Q: A tryptophan, flanked by an aspartate and a threonine, marks one edge of this site, which runs along a neighbouring helix. The target is a D-alanyl-D-alanine carboxypeptidase from Cbastvirus, possibly just one domain, and the binder is an 81-residue minibinder.

Target sequence: MTKFKLSKTSLNNIKDVRSDIIELVKRSLEKSEHDFGIPTDGGKRTAQQQNNLFHKRPKVTQLDGFKKKSYHQSGKAVDIFIYDEHGACWNCISKYKDVAKIMKAEFLLMKEEGKFKGENLEWGGDWTRFKDYPHFQIK

Starting binder: QLPRIFDVELGPDYYYTFVAKPEADGFRFLFQAVRRRGDSVASASGQVFLPLPLDSSDEEIYQALKAFARSVDIEDFFPDR

Predicted starting complex, target first:
Amino acid sequence: MTKFKLSKTSLNNIKDVRSDIIELVKRSLEKSEHDFGIPTDGGKRTAQQQNNLFHKRPKVTQLDGFKKKSYHQSGKAVDIFIYDEHGACWNCISKYKDVAKIMKAEFLLMKEEGKFKGENLEWGGDWTRFKDYPHFQIK
Amino acid sequence: QLPRIFDVELGPDYYYTFVAKPEADGFRFLFQAVRRRGDSVASASGQVFLPLPLDSSDEEIYQALKAFARSVDIEDFFPDR
């Protein structure tokens, strides 16, 4: 395939995310050298969904969903996962970096088109204490 | 067509991501600057025009962007210096 598109499952997982972020993801996937999808819980979350993740072991988030809220709860965040020849790949760090590069470029192009005024794209791979390569958010 | 995108690193704590937009007399580059300070990460956006030939190679563009990055103080893009 010369262009990747979100699967039916990924479209369902992202459906309640902010519409301009959905557009950003779709544009980025079409231009990515790597196929990626949206995992279960990778889109908008309820407080209870976030709390359920907070209680997972090993720990996958520091945010309990009630006192400390995730950008996922307001529809301002999305997680991706890389597809490789074996299925979902969560440790393909170089591919996550490649996708982040495309995501940042498409974000900038969309800002030039008048979207995301006064906002910035933040990538979890840029974090220092708790890196989260799948994670993107608008702040 | 795939966008022409360039990452320019300034040590471990700063980098730019540039995306090229061709114009009649060169390229306009939209960019995001990223700064890591301890536990915090900040981003800022901007743009710059470089009067490069439209048939410039990726390596030629990358070298011009490195020269731009060295010619400015990246902290000037962040209001909380």

How do the two meet?

A: The binder lays a four-stranded sheet against the target's helix around Lys104 and Leu108, and reaches across to its Asp126, Trp127 and Thr128. All structures and binding effects here come from computation, not from laboratory measurement. Each design mutates the working design, the best binder so far, and is compared with it.

Q: Is the binder expected to be worse after F31I?

A: Yes, it is predicted to bind worse. On strand 3, phenylalanine and isoleucine both only graze the target's Leu108. Elsewhere, the binder's Asp7 gains a salt bridge, but its Tyr15 loses hydrogen bonds to the target's Lys104 and Asp126. The cost may therefore be indirect, through a shift in the sheet.

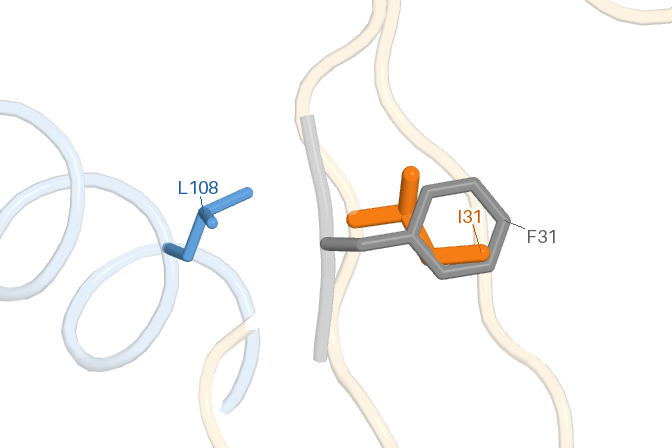
F31I beside Leu108, with the old side chain gray, the new one orange and target residues blue. Only one of the repeated predictions is pictured each time, with dashes for its possible hydrogen bonds; the text counts only contacts that most of the models share.

Q: Does R36L+D39E weaken or strengthen predicted binding?

A: Neither; the prediction is steady. Arg36, on strand 3, gives up its salt bridge and backbone hydrogen bond to the target's Asp126, though leucine still packs there. In the nearby loop, Glu39 lacks Asp39's salt bridge to the target's Arg129. A new hydrogen bond from the binder's Ser45 to the target's Asn120 may compensate. The starting binder remains the working design.

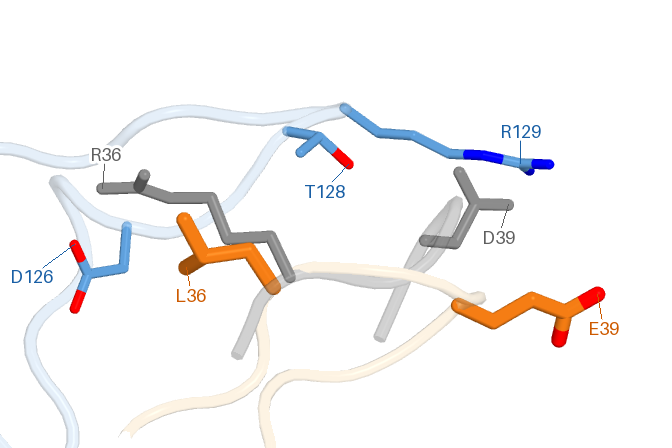
R36L+D39E with the target's Asp126, Thr128 and Arg129.

Q: Is the P3L variant predicted to bind more weakly or more strongly?

A: More strongly, most likely. Position 3 lies in the binder's opening loop, and both residues pack against the target's Lys31. With no new partner to explain the gain, one inference is that the longer leucine covers the lysine's hydrocarbon stem better. P3L joins the working design.

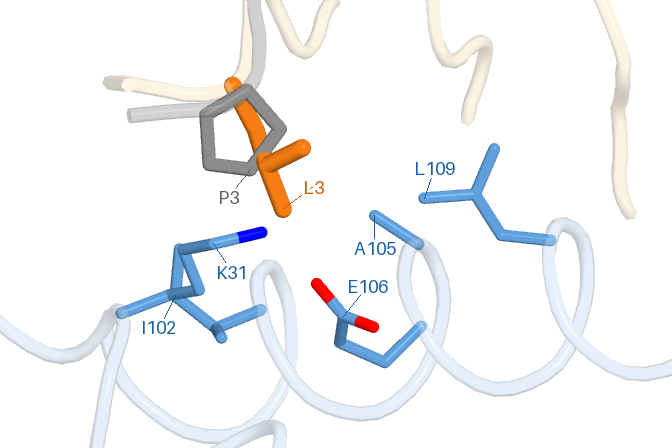
P3L with the target's Lys31, Ile102, Ala105, Glu106 and Leu109.

Q: Is K21P+D39F expected to make it a worse binder?

A: Yes, in the prediction it does. Lys21, on strand 2, rests on the target's Leu109, which proline hardly reaches, and proline also lacks the backbone NH that strands use for pairing. Phe39 still lies against the target's Arg129 but cannot form a salt bridge. Either mutation could be responsible.

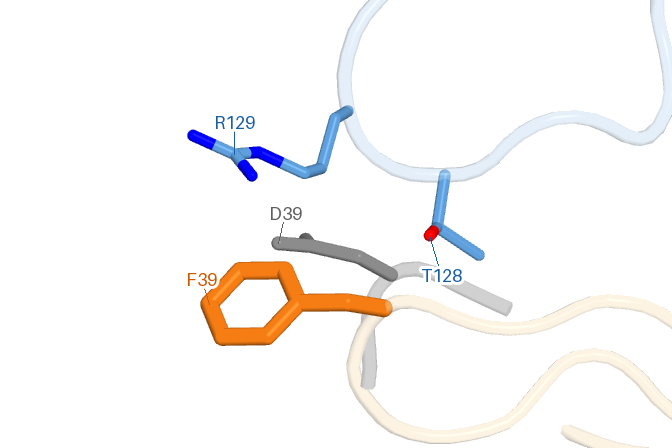
D39F near the target's Thr128 and Arg129.

Q: Is modelled binding weakened or strengthened by I5E+V34H?

A: Greatly weakened, by prediction, and no reliable bound arrangement emerges. Ile5, on strand 1, normally nestles against the target's Lys101, Ile102 and Ala105, while Val34, on strand 3, touches its Asp126. A charge on that largely nonpolar helix patch is a plausible problem, though the histidine may contribute.

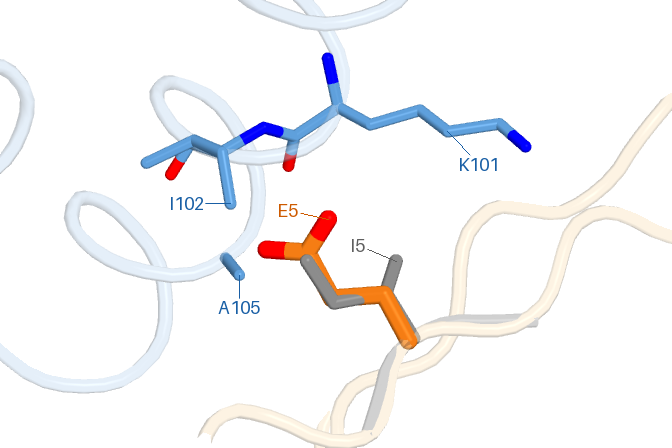
I5E laid onto the earlier design's pose, with the target's Lys101, Ile102 and Ala105.

Q: Would R28K be expected to bind more weakly than the working design, or more strongly?

A: Probably neither; the two are predicted to be roughly equal. Arg28, on strand 3, has no lasting target contact. Lys28 forms a salt bridge with the target's Glu112, as does the binder's Lys21, while its Arg36 loses a hydrogen bond. Exposed charge pairs compete with water, which may limit their value. The mutation is not kept.

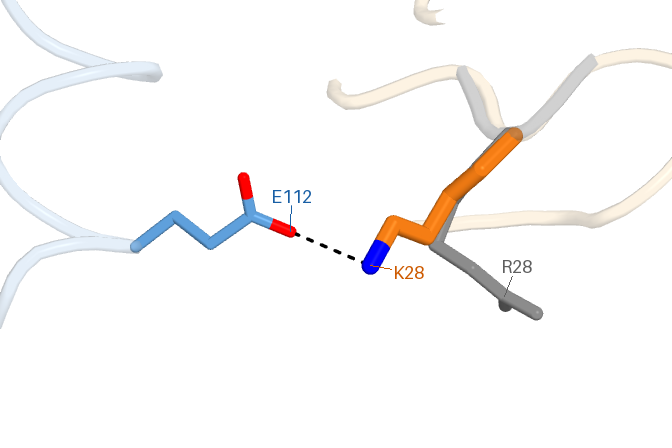
R28K beside the target's Glu112.

Q: Is the binder worse, as modelled, with L30Q+R36V+D39G+A44R?

A: Yes, it is predicted to be far worse, with no dependable placement on the target. Leu30, on strand 3, normally covers the target's Leu108, Leu109 and Glu112, a mostly greasy surface ill suited to glutamine. Val36 and Gly39 cannot make the old salt bridges, and Arg44 adds bulk on strand 4, where alanine just brushes the target's Asn120. The blame cannot be divided.

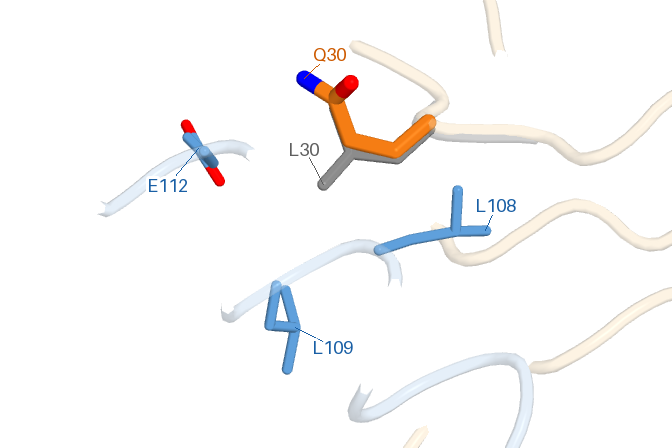
L30Q with the target's Leu108, Leu109 and Glu112.

Q: Does V19I+R36N strengthen computed binding or weaken it?

A: It weakens predicted binding sharply. On strand 2, Ile19 keeps valine's contacts with the target's Ala105 and Leu108 and adds Leu109, which the binder's Lys21 no longer touches. Asn36 keeps the target's Thr128 but loses Asp126. Crowding at the helix or that lost contact could be the cause.

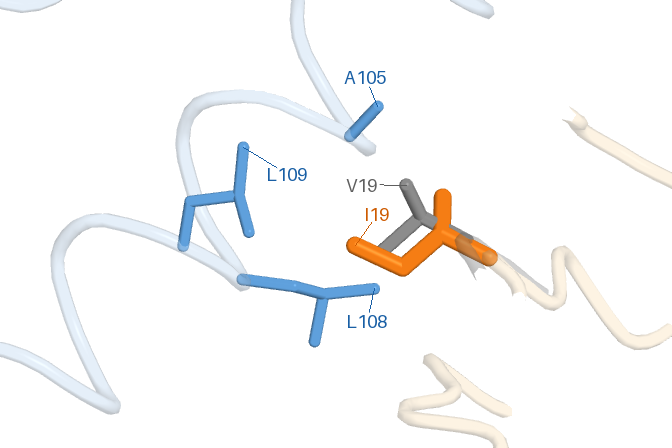
V19I with the target's Ala105, Leu108 and Leu109.

Q: Would G11T come out weaker or stronger in the prediction?

A: Probably neither; the modelled binding is about level. Position 11, on strand 1, makes no persistent target contact with either residue. The binder's Gln32 trades packing on the target's Leu108 for a hydrogen bond to its Lys104, with no evident net benefit. Gly11 stays.

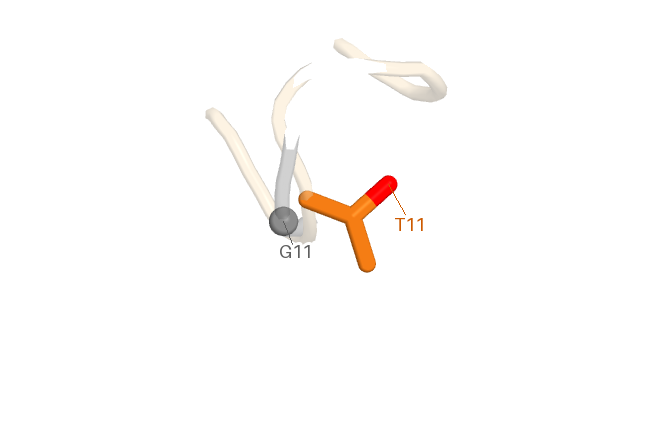
G11T, with no target residue close enough to be drawn.

Q: Is this expected to be a poorer binder after T17D?

A: Yes, much poorer in the prediction. Thr17, on strand 2, packs against the target's Lys104. Aspartate forms a salt bridge with that lysine, but the binder's Asp7, Gln32 and Val34 each lose a packing contact. Threonine's branched side chain suits a strand, and the charge pair apparently cannot repay the disturbance.

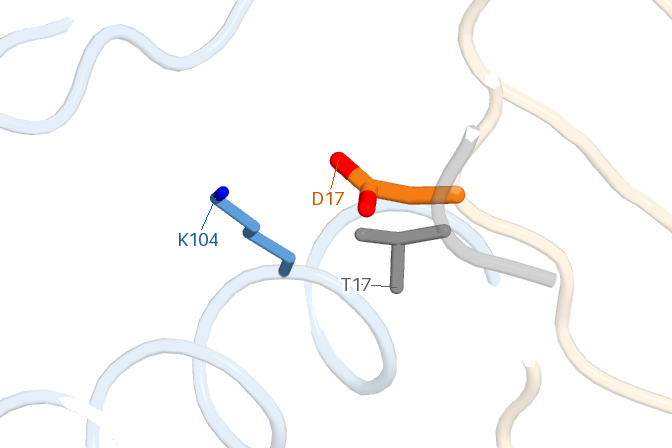
T17D beside the target's Lys104.

Q: Is T17E predicted to weaken or strengthen binding?

A: It weakens computed binding, again by a large margin. Glutamate lies against the target's Lys101 and Lys104 without a salt bridge, and the binder's Asp7 again loses Lys101. Both acids fare badly here, suggesting that this spot prefers a compact, neutral side chain despite the nearby positive charges.

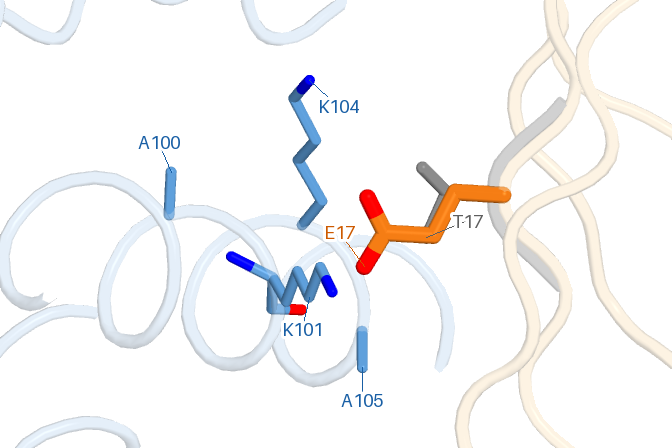
T17E with the target's Ala100, Lys101, Lys104 and Ala105.

Q: Would predicted binding be weaker or stronger with D7P+Y15E+F31Y+S45K?

A: Far weaker, most likely, and the prediction settles on no trustworthy complex. Proline interrupts strand 1 where Asp7 meets the target's Lys101. Glu15 replaces the strand 2 tyrosine that bonds to the target's Lys104 and Asp126. Lys45, on strand 4, puts a like charge where serine bonds to the target's Lys111. Tyr31 alters a marginal contact. Several of these could do harm.

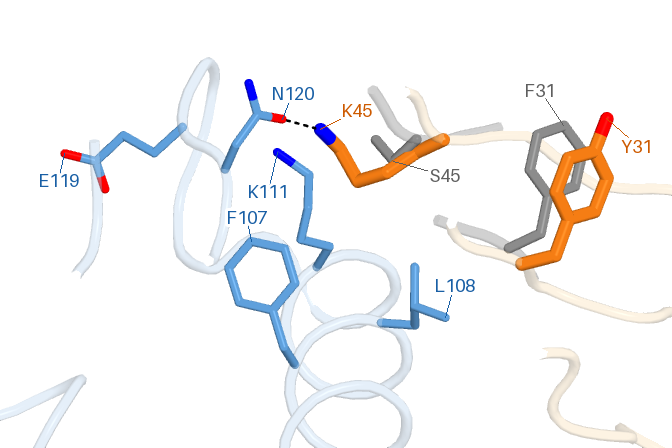
S45K+F31Y with the target's Phe107, Leu108, Lys111, Glu119 and Asn120.

Q: Does V41T+Q47L leave the modelled binder worse off?

A: Yes, it is expected to bind worse. Both positions are on strand 4. Thr41 packs on the target's Asp126 and Trp127 as valine does, but is more polar. Leu47 cannot make glutamine's hydrogen bond to the target's Glu112. The binder's Tyr15 also loses its hydrogen bonds, and new contacts from its Lys21 and Gln32 apparently do not compensate.

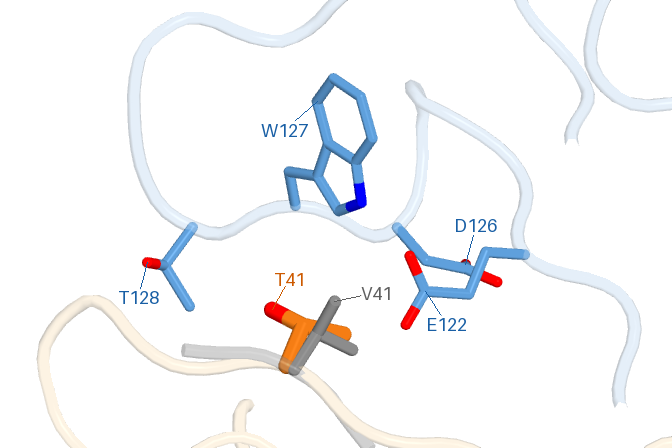
V41T with the target's Glu122, Asp126, Trp127 and Thr128.

Q: Does I5D strengthen or weaken computed binding?

A: It weakens it severely in the prediction, leaving no convincing bound position. This mutation stands alone, so it shows how much position 5 matters. The likely reason, which also fits Glu5, is that a carboxylate must shed water to sit on the target's Ile102 and Ala105, and cannot replace isoleucine's nonpolar packing.

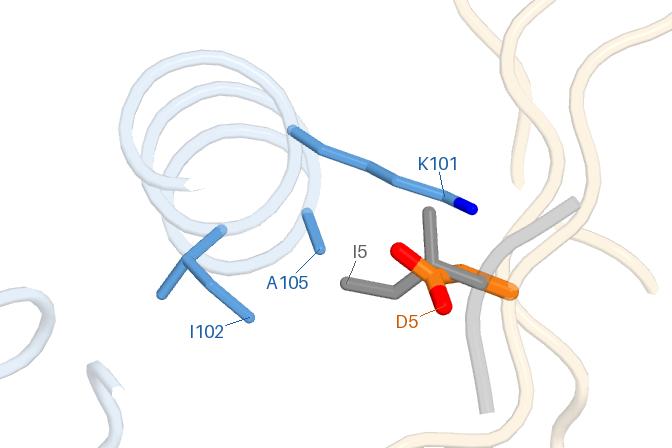
I5D with the target's Lys101, Ile102 and Ala105.

Q: Is V19E+A44I predicted to be the weaker or the stronger binder?

A: Much weaker, most likely, and its placement on the target is uncertain. Glu19 brings a charge to where valine meets the target's Ala105 and Leu108, and Ile44 enlarges a residue at the fringe of its Asn120. Burying the charge seems the likelier problem, but neither mutation appears alone.

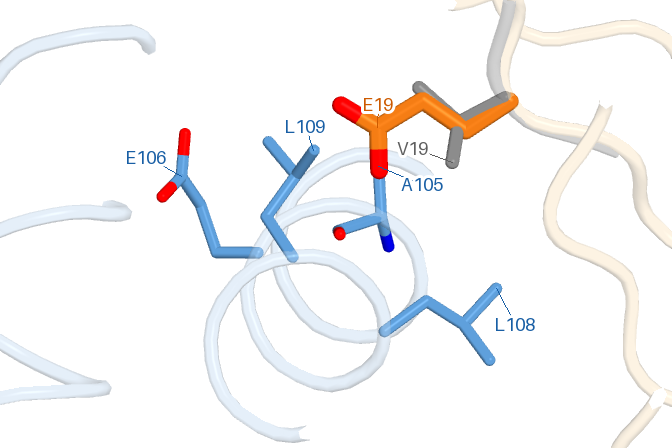
V19E laid onto the earlier design's pose, with the target's Ala105, Glu106, Leu108 and Leu109.

Q: Is the binder expected to be worse after D7E+L10V+R28K+Q32L?

A: No, it is predicted to bind better. On strand 3, Gln32 packs only on the target's Leu108, whereas leucine also reaches its Lys104 and Asn120. Glu7 keeps the contact with the target's Lys101, and Val10, on strand 1, has no steady partner. The binder's Lys28 and Lys21 pair with the target's Glu112, but R28K achieves that alone without a gain. Broader packing by Leu32 is an attractive explanation, though unproven. All four mutations enter the working design.

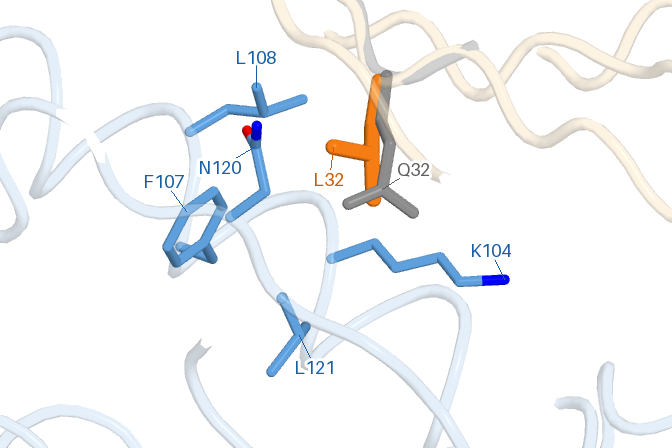
Q32L with the target's Lys104, Phe107, Leu108, Asn120 and Leu121.

Q: Does S40R+S43N weaken or strengthen modelled binding?

A: It strengthens predicted binding. On strand 4, Asn43 keeps serine's hydrogen bonds to the target's Asn120 and the backbone of Leu121, and adds packing on Asn120. Arg40 has no steady contact, where serine skims the target's Thr128. The binder's Arg36 also regains its hold on the target's Asp126 backbone and Thr128. The fit along this edge may be closer, though neither mutation can be credited alone. Both are carried forward.

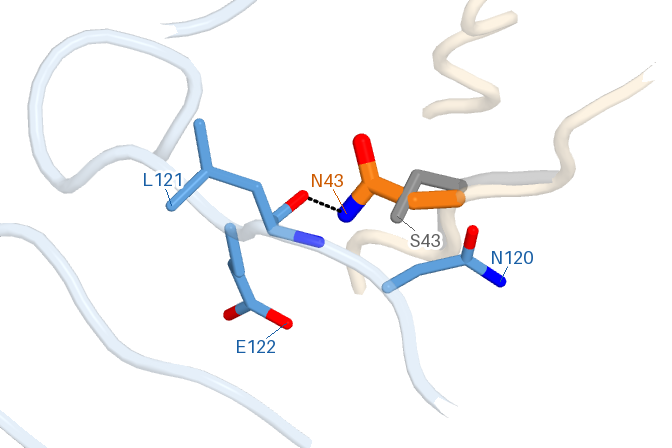
S43N with the target's Asn120, Leu121 and Glu122.

Q: Would the L3A variant's predicted binding be weaker or stronger?

A: Weaker, most likely. Alanine loses leucine's contact with the target's Lys31. The binder's Ile5 also slips off the target's Ile102, and its Tyr15 loses both hydrogen bonds. Together with P3L, this suggests that a larger nonpolar side chain steadies this end of the interface. Leu3 stays.

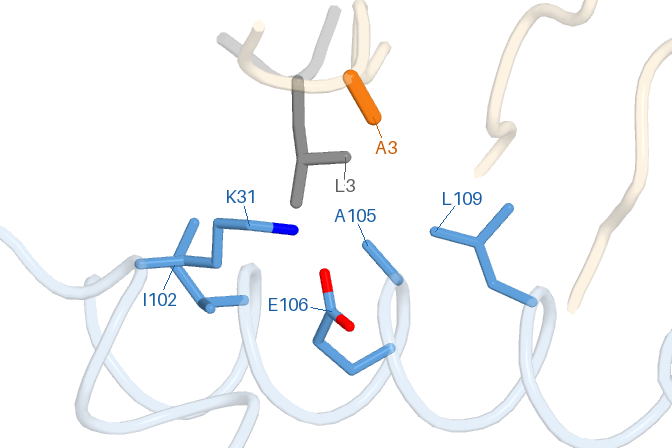
L3A with the target's Lys31, Ile102, Ala105, Glu106 and Leu109.

Q: Which design is best overall?

A: The one carrying P3L+D7E+L10V+R28K+Q32L+S40R+S43N. It is predicted to bind far better than the starting binder, and its modelled interface is confident.

Final sequence: QLLRIFEVEVGPDYYYTFVAKPEADGFKFLFLAVRRRGDRVANASGQVFLPLPLDSSDEEIYQALKAFARSVDIEDFFPDR

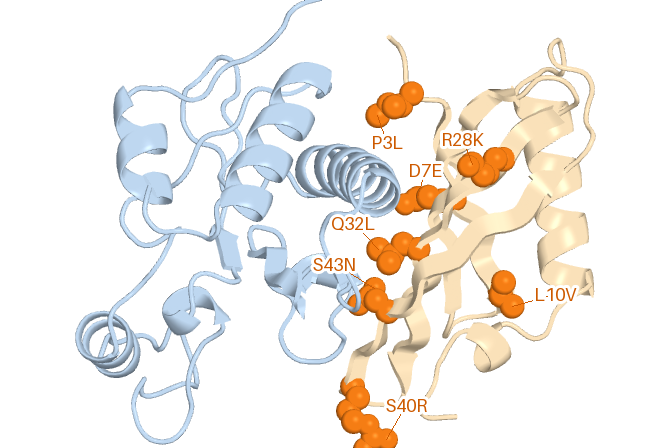
The whole final complex, with the target pale blue, the binder pale orange and side chains that differ from the start as orange spheres.

Q: What does this target want from a binder?

A: The predictions favor a nonpolar face against the target's helix: the binder's Ile5 on Ile102 and Ala105, Val19 on Ala105 and Leu108, and Leu30 and Leu32 around Leu108, with Leu3 reaching Lys31. Beside these, they favor the small, neutral Thr17 against the target's Lys104.

Around that core, they favor well-placed hydrogen bonds: the binder's Tyr15 to the target's Lys104 and Asp126, Asn43 to Asn120 and Leu121, and Ser45 to Lys111 and Asn120. The binder's Val41 rests on the target's Trp127. Salt bridges from binder positions 21, 28, 36 and 39 line the rim, but gaining or losing such pairs does not reliably change predicted binding.

The clearest things to avoid are acids at binder positions 5 and 17 and alanine at position 3. Combined mutations also caution against charged or polar residues at 19 and 30, proline within the strands, and anything that dislodges Tyr15.